Changing a nanobody against a DUF192 domain-containing protein

The target is a DUF192 domain-containing protein from Lentisphaerota, possibly a single domain of it: MKSLITSILLLCLLPKTLCADKPRYWPLLIGDMFFDKIELALTDEEQQKGLMWRRKLEPEQGMLFVYQSERMLSFWMKNTLLPLDIVFLDRDGVVVAIKEMQPEPGQGEQESLQEYERRLPSYGSELPAAYALELKQGSCAMLGLQVGDKIELHTLALQKMRAQSVK

The starting binder is this nanobody, numbered sequentially like the target: EVQLVESGGGVVQPGGSLRLSCAASGSISDDSATAWYRQAPGKQRELVALILFLTSTKSADSVKGRFTISRVNAKDTVYLQMNSLRPEDTALYYCYMMDFDELGTASYWGQGTLVTVSS

Structure prediction before any mutation:
């Protein structure tokens, strides 16, 4: 007695959470450059993942991390393969810190998660920030971006999208 | 599915003006981003003008002071006013829109409208 259809039906019953959703993009104009492929990290899950495992990042791509309120932010390069620039922004979109972040050797086969995480450098906002923007390393220099510059984020629209996403 | 239809292209002499229109077939939110791009023969497509959320505008350096993007709130229509046209403005002009929802961002391109600037 053969049950060929049962195997296919079981595969179709897997939760959609196993399929990656398409990234949500946000338009940013920084200096004279338009970035139309900035991914939003709105939820805790998206923020924990960040740009982990990415092997390529085009110049118009990046990730904007959106937090509900200002706080001291701290980032690492856990499972992150590409060198990045990070821009920390206050609630008004004013740059409060810029850092260059370097990849670290990946977790070793004999290395526990705790051992791995303990050796990762930390990159902090230095002042309270409500947003963090990750770009391909070198982008901030090319744009001439400095602490004190303002990036137009349209923060009301971003916070509306964040609130809708965390429901 | 939203479709974008450009119009207003044509042949114009140097120094002349044209107004391009881009009409959306469906509702576009106020939180959208709209832009005009152009592509001359043998060149890459380039951004010409951008309006973010009806309030923030930017133009490429090559067209600053000559081209103006606008959007009319009572219509789902975006305009590009092109003044003091030059032969190097000859290109196929495309309308672009990004619209947002909680599941993702939708991007739409029009088919293009041709602008030719020649004597």

All structures and binding effects here come from computation rather than measurement.

Round 1. Does p.Asp30Ile gain or lose affinity compared with the starting nanobody?

Result: It is predicted to gain affinity, and becomes the parent, the design that later changes build on. Neither side chain at this CDR1 position keeps contact with the target, so the benefit seems indirect. Elsewhere, binder Phe53 picks up target Leu153, while binder Tyr96 meets target Phe34 and hydrogen-bonds to Asp36.

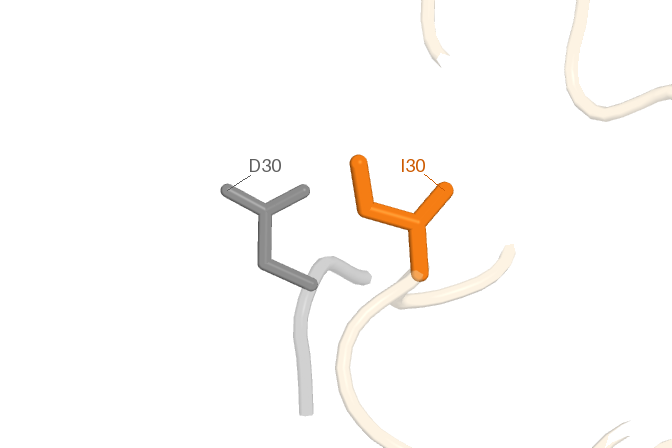
Close-up of p.Asp30Ile, with the old side chain gray and the new one orange; target residues, blue in these views, are too distant to be drawn. Here and below, any dashes link polar atoms that lie close in one sampled model; the discussion ignores those that don't recur across predictions.

Round 2. How would you describe the impact of p.Ser32Leu + p.Lys58Tyr + p.Leu103Asp on binding?

Result: Positive, by prediction, and this is the new parent. In CDR1, Leu32 rests against target Trp26 and Pro27, where serine made no lasting contact. In CDR2, Tyr58 keeps lysine's contacts with target Leu29 and Asp32 but gives up the salt bridge. Asp103 in CDR3 only grazes the target. Added nonpolar contact may help, though no change is tested alone.

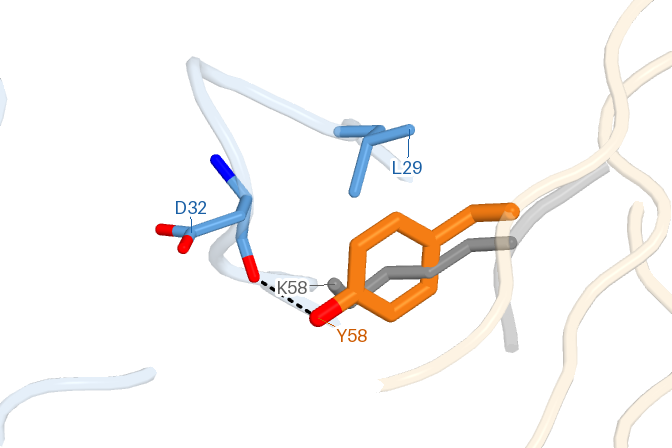
Close-up of p.Lys58Tyr with target Leu29 and Asp32.

Round 3. Should p.Leu50Phe + p.Phe53Ala + p.Tyr58Leu + p.Thr105Val be considered a gain-of-binding variant?

Result: No, it is predicted to lose heavily, and the parent stays. The binder shifts. In CDR2, Phe50 loses target Phe34, and Leu58 only brushes Leu29. Ala53 merely grazes target His154, where phenylalanine also reached Trp26, Pro27, Glu152 and Leu153. In CDR3, Val105 lacks the hydroxyl of threonine, and the hydrogen bond to the target's Tyr25 backbone disappears. Any of these losses could contribute.

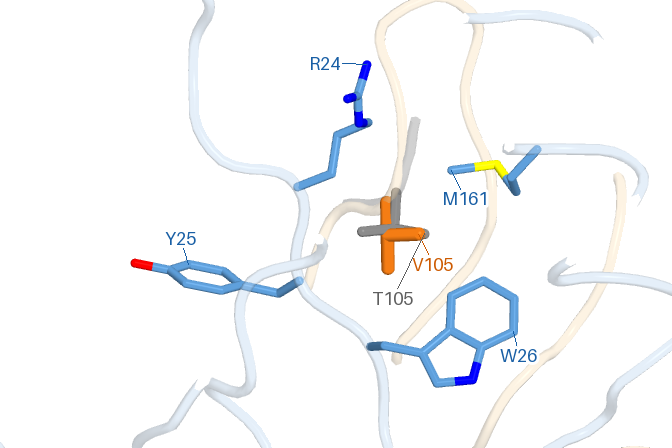
Close-up of p.Thr105Val with target Arg24, Tyr25, Trp26 and Met161.

Round 4. Does p.Met98Leu gain or lose affinity compared with the parent?

Result: It loses predicted affinity and is dropped. Methionine in CDR3 lies against target Trp26 and Pro27; leucine keeps only Pro27, and the binder moves. A flexible, unbranched chain probably fits here better than a branched one.

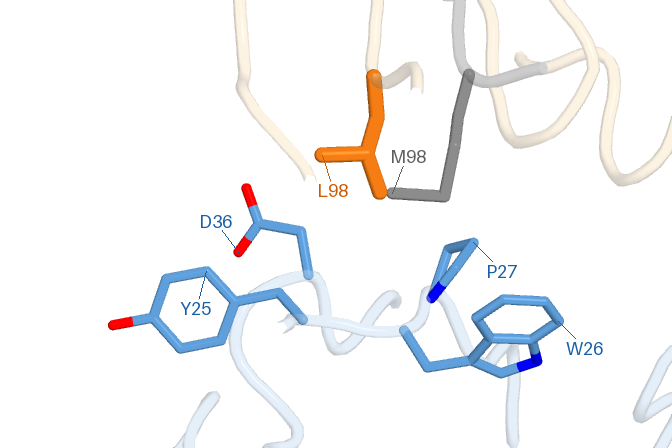
Close-up of p.Met98Leu with target Tyr25, Trp26, Pro27 and Asp36.

Round 5. What is the impact of p.Leu50Glu on binding?

Result: Strongly negative in the prediction, so the parent stays. Binder Leu50 sits against target Leu29 and Phe34, whereas the glutamate variant cannot be placed reliably. Burying a charge against these oily side chains is probably too costly.

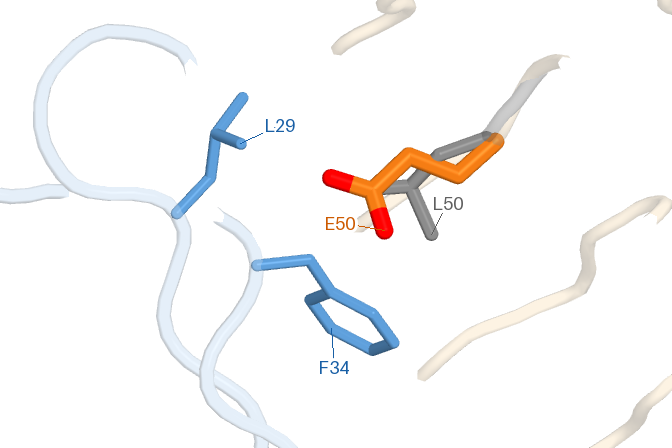
Close-up of p.Leu50Glu, laid onto the parent's pose, with target Leu29 and Phe34.

Round 6. Is p.Tyr58His a gain-of-binding variant?

Result: No, the predicted effect is about neutral, and tyrosine stays. Histidine touches the same target residues, Leu29 and Asp32, so a smaller ring seems sufficient.

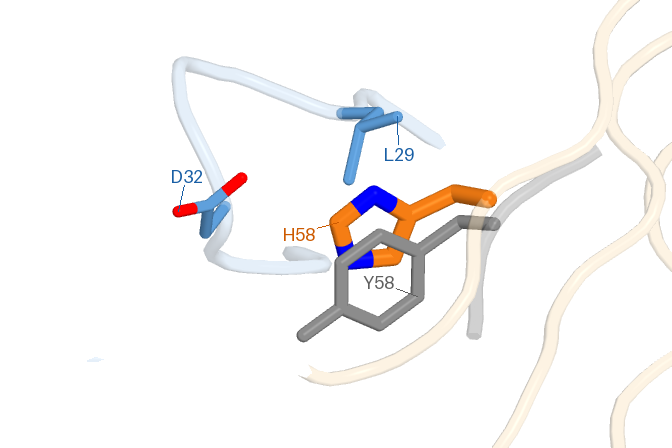
Close-up of p.Tyr58His with target Leu29 and Asp32.

Round 7. Does p.Tyr58Val gain or lose affinity?

Result: Neither; predicted affinity is roughly conserved, and the parent is unchanged. Valine keeps target Leu29 and lets go of Asp32, while binder Met98 gains target Asp36. Position 58 apparently needs neither a ring nor the Asp32 contact.

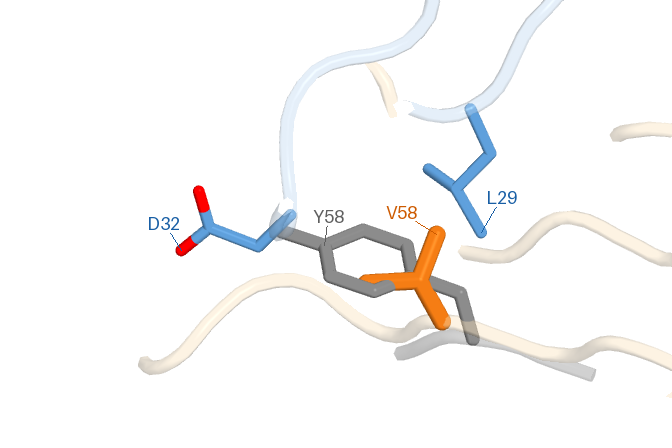
Close-up of p.Tyr58Val with target Leu29 and Asp32.

Round 8. How does p.Ala33Thr + p.Leu52Phe + p.Phe53Tyr + p.Gly104Arg affect binding?

Result: The predicted effect is strongly negative, and the set is discarded. Thr33 in CDR1 keeps target Pro27, and Phe52 in CDR2 adds Leu28 and His154. Its neighbor Tyr53, however, retains only target His154, and Arg104 in CDR3 loses glycine's faint contacts. Two adjacent enlarged side chains may crowd each other, but the cause is not isolated.

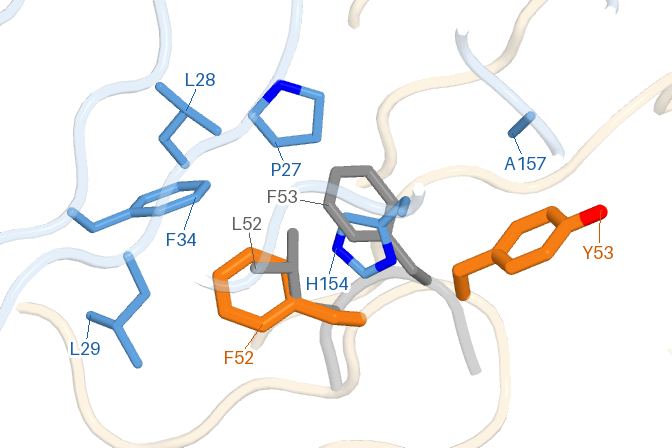
Close-up of p.Phe53Tyr + p.Leu52Phe, the parent laid onto the new pose, with target residues including Pro27, Leu28, Leu29 and His154.

Round 9. Should p.Leu32Tyr count as a gain-of-binding variant?

Result: No, it is predicted to lose binding, so leucine stays. Tyrosine only skims target Trp26 and Pro27, and binder Phe53 loses target Glu152 and Leu153, although binder Met98 gains Asp36. The larger, rigid ring probably settles less well on this patch.

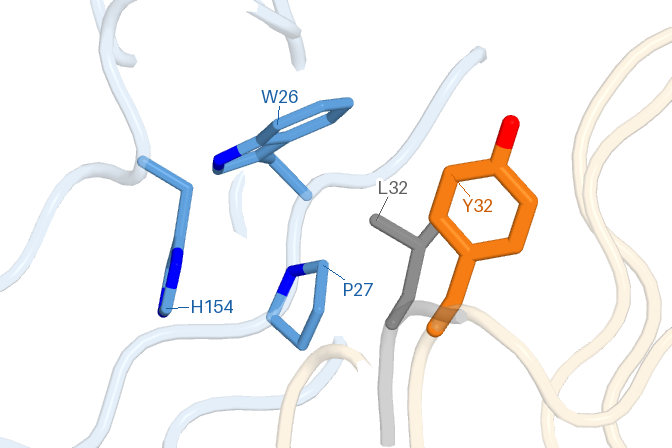
Close-up of p.Leu32Tyr with target Trp26, Pro27 and His154.

Round 10. Does p.Leu32Glu + p.Phe53Ile + p.Tyr96Phe + p.Thr105Ser gain or lose affinity?

Result: It loses affinity in the model and is set aside. Glu32 trades close contact with target Trp26 and Pro27 for glancing ones, and Ile53 holds only His154. In CDR3, Phe96 keeps target Phe34 and adds Asp36, while Ser105 preserves the hydrogen bond to Tyr25. The thinner contacts at binder positions 32 and 53 are plausible causes.

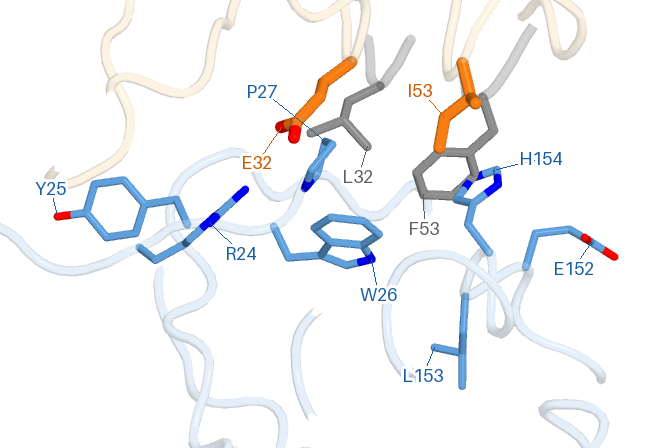
Close-up of p.Phe53Ile + p.Leu32Glu with target residues including Trp26, Pro27 and His154.

Round 11. How would you describe the impact of p.Leu52Ile + p.Leu54Asp + p.Asp99Phe + p.Glu102Pro?

Result: Positive for predicted binding, and all four changes enter the parent. The binder repositions. Ile52 keeps target Pro27 and exchanges Leu29 for Leu28 and His154, while Asp54, also in CDR2, newly meets target Ser3. Binder Met98 gains target Phe34 and Asp36, though binder Leu32 swaps Trp26 for Pro23 and Phe53 loses Pro27 and Glu152. Phe99 and Pro102 stay off the target but might reshape CDR3. The credit belongs to the set.

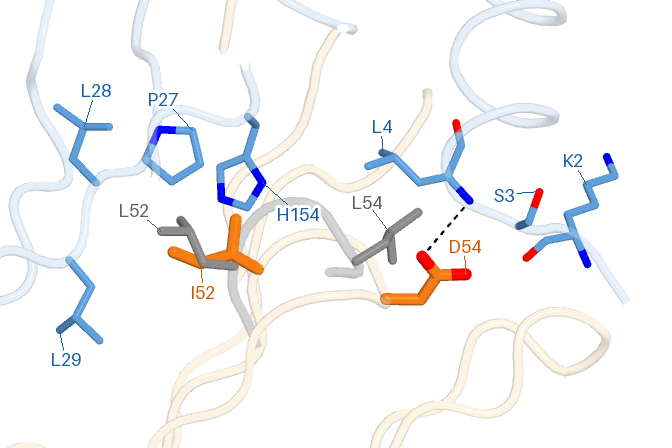
Close-up of p.Leu52Ile + p.Leu54Asp, the previous parent laid onto the new pose, with target residues including Ser3, Pro27, Leu28 and His154.

Round 12. Is p.Phe53Pro + p.Phe100Ile + p.Asp101Tyr a gain-of-binding variant?

Result: No, modelled binding weakens, and the parent stands. In the parent, Phe53 lies against target Leu4, Trp26 and His154; proline just grazes His154. As the binder shifts, CDR3 position 100 leaves target Leu11, Asp21, Lys22 and Pro23 for Trp26 and Met161. Tyr101 makes no lasting contact. Removing two broad aromatic surfaces may explain the loss.

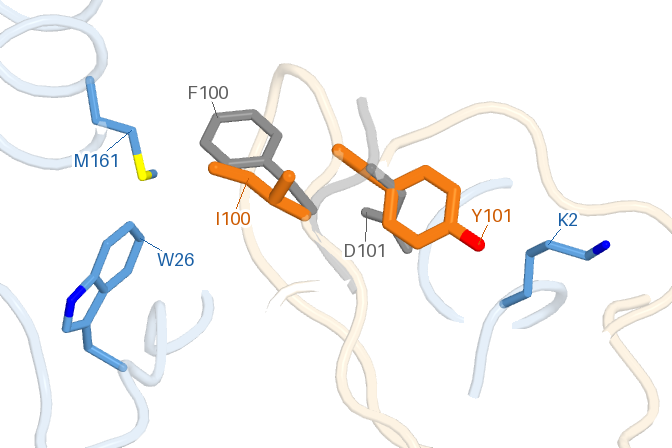
Close-up of p.Phe100Ile + p.Asp101Tyr, the parent laid onto the new pose, with target Lys2, Trp26 and Met161.

Round 13. Does p.Ile30Leu gain or lose affinity?

Result: Neither; computed affinity is about the same, and isoleucine stays. Binder Ile30 now touches Ser7 and Leu11 on the target's N-terminal helix, and leucine touches Leu4, Ser7 and Ile8 instead. This largely nonpolar stretch seems to accept either shape.

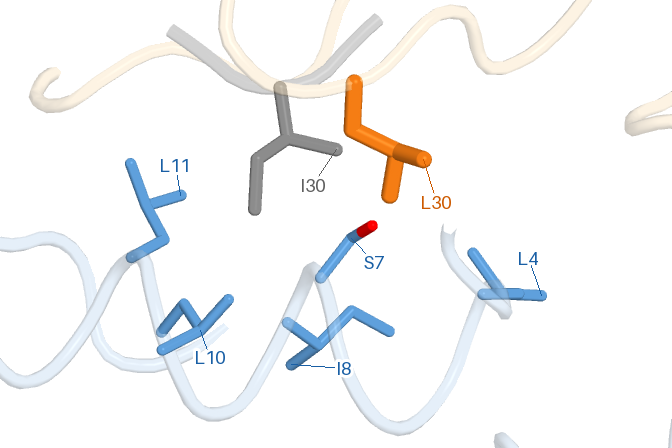
Close-up of p.Ile30Leu with target Leu4, Ser7, Ile8, Leu10 and Leu11.

Round 14. What is the impact of p.Leu50Glu on the current parent?

Result: Strongly negative for predicted binding, and it is dropped. Leucine still covers target Leu29 and Phe34, and glutamate again leaves the binder without a dependable placement. The patch appears to reject this charge in both backgrounds.

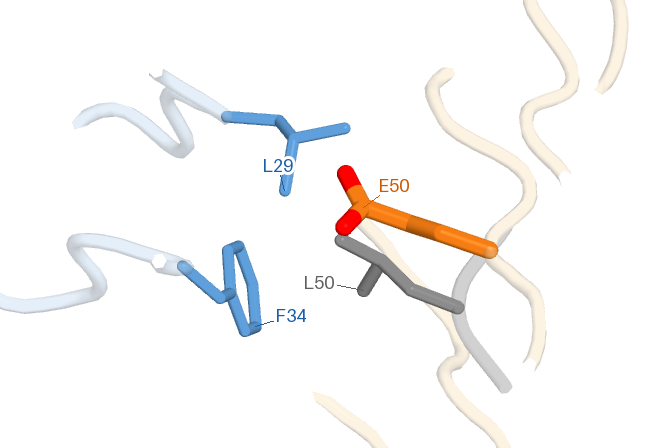
Close-up of p.Leu50Glu with target Leu29 and Phe34.

Round 15. Should p.Leu50Ile be considered a gain-of-binding variant?

Result: No, it is expected to lose binding, so leucine stays. Isoleucine still touches target Leu29 and Phe34, and contacts elsewhere are both gained and lost, so they offer no clear explanation. Branching nearer the backbone may worsen the fit.

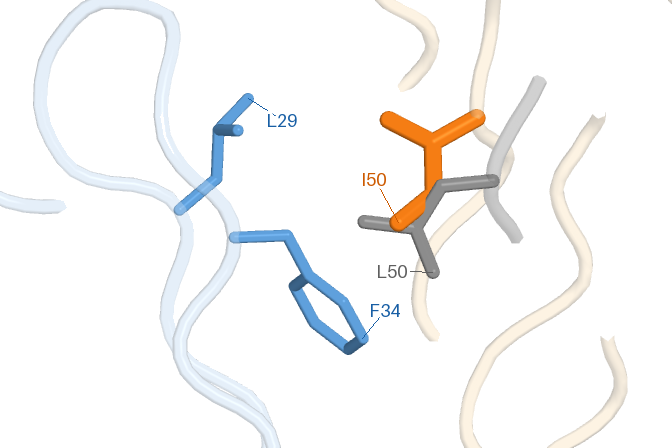
Close-up of p.Leu50Ile with target Leu29 and Phe34.

Round 16. Does p.Thr55Asp + p.Met98Leu + p.Phe100Leu + p.Thr105Ser gain or lose affinity?

Result: It is predicted to lose affinity and is not kept. The binder moves, and Leu98 keeps target Tyr25 and Pro27 but loses Phe34 and Asp36, echoing its reduced reach in round 4. Leu100 retains target Pro23 and otherwise moves to Thr17 and Leu18. Asp55 in CDR2 only brushes the target, and Ser105 stays clear. A new hydrogen bond from binder Asp54 to target His154 evidently does not compensate.

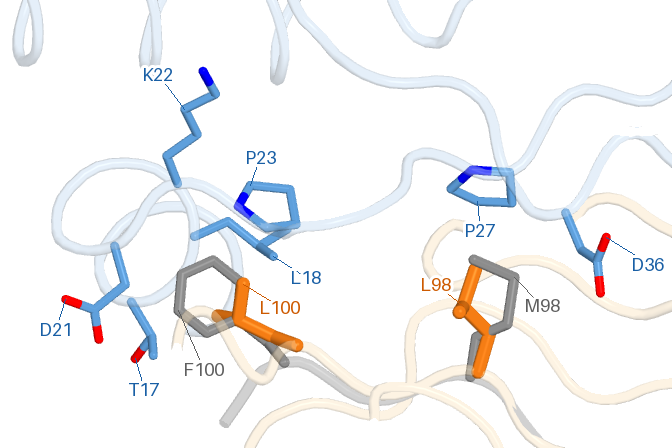
Close-up of p.Phe100Leu + p.Met98Leu, the parent laid onto the new pose, with target residues including Thr17, Leu18, Pro23, Pro27 and Asp36.

Round 17. How would you describe the impact of p.Met98Tyr?

Result: Strongly negative, as modelled, so methionine stays. Tyrosine hydrogen-bonds to the target's Asp36 backbone but loses Phe34. The binder shifts, Leu32 and Phe100 both leaving target Pro23. As with leucine, a less pliable side chain seems to disturb the whole fit.

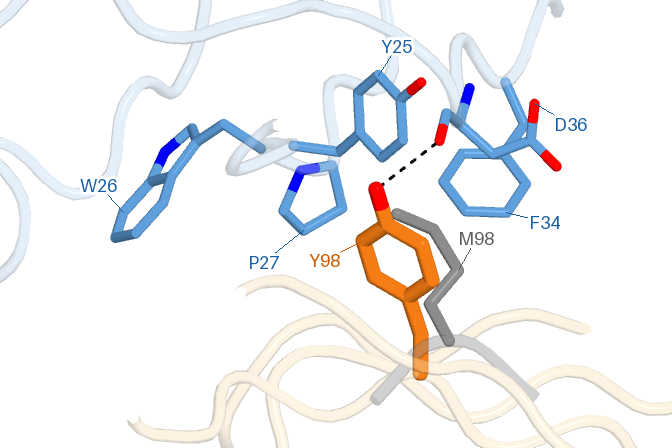
Close-up of p.Met98Tyr with target Tyr25, Trp26, Pro27, Phe34 and Asp36.

Round 18. Is p.Phe53Arg + p.Tyr58Arg + p.Pro102Ile + p.Thr105Tyr a gain-of-binding variant?

Result: No, predicted binding falls sharply, and the parent stays. Arg58 forms a salt bridge with target Asp32, Tyr105 gains Arg24 and Tyr25, and Ile102 remains off the target. But Arg53 loses target Leu4 and Trp26, and the binder shifts. Putting a charge in place of that ring may outweigh the gains, though it is not tested alone.

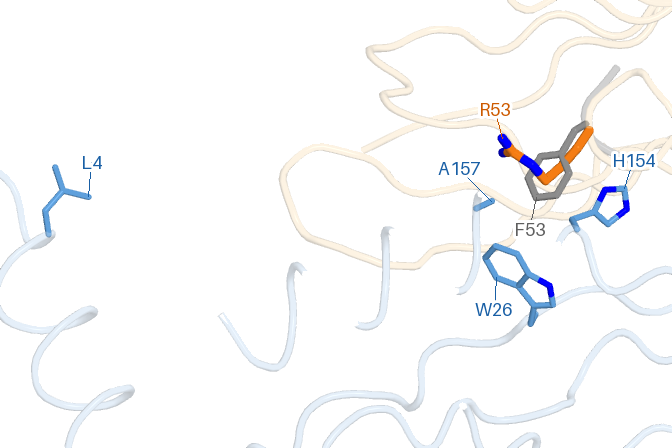
Close-up of p.Phe53Arg with target Leu4, Trp26, His154 and Ala157.

The best design overall carries the changes of rounds 1, 2 and 11, and is predicted to bind far better than the start, with a confidently modelled interface: EVQLVESGGGVVQPGGSLRLSCAASGSISIDLATAWYRQAPGKQRELVALIIFDTSTYSADSVKGRFTISRVNAKDTVYLQMNSLRPEDTALYYCYMMFFDPDGTASYWGQGTLVTVSS

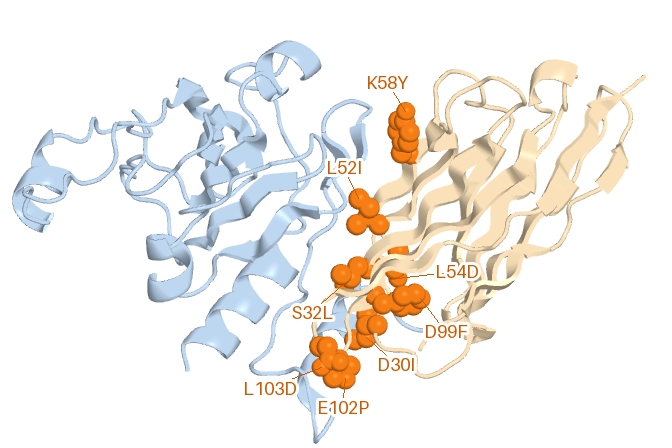
The final complex, with the target pale blue, the binder pale orange and side chains that differ from the start as orange spheres.

What does this target want from a binder? The predictions favor close-fitting nonpolar side chains over its Tyr25 to Leu29 stretch and Phe34. Single changes give the clearest evidence: leucine at binder position 50 against target Leu29 and Phe34, flexible methionine at 98 across Tyr25, Pro27, Phe34 and Asp36, and leucine at 32 beside Pro27. Phenylalanine also appears favored at binder 53, against target Trp26 and His154, and at 100, near Pro23, though these are only replaced alongside other changes. Binder Ile52 and Tyr96 extend the interface, the latter hydrogen-bonding to target Asp36.

There is more freedom at binder 58, where tyrosine, histidine and valine fare alike, and at 30, which accepts isoleucine or leucine. The predictions argue against glutamate or isoleucine at 50, leucine or tyrosine at 98, tyrosine at 32, and giving up nonpolar fit for a new hydrogen bond or salt bridge.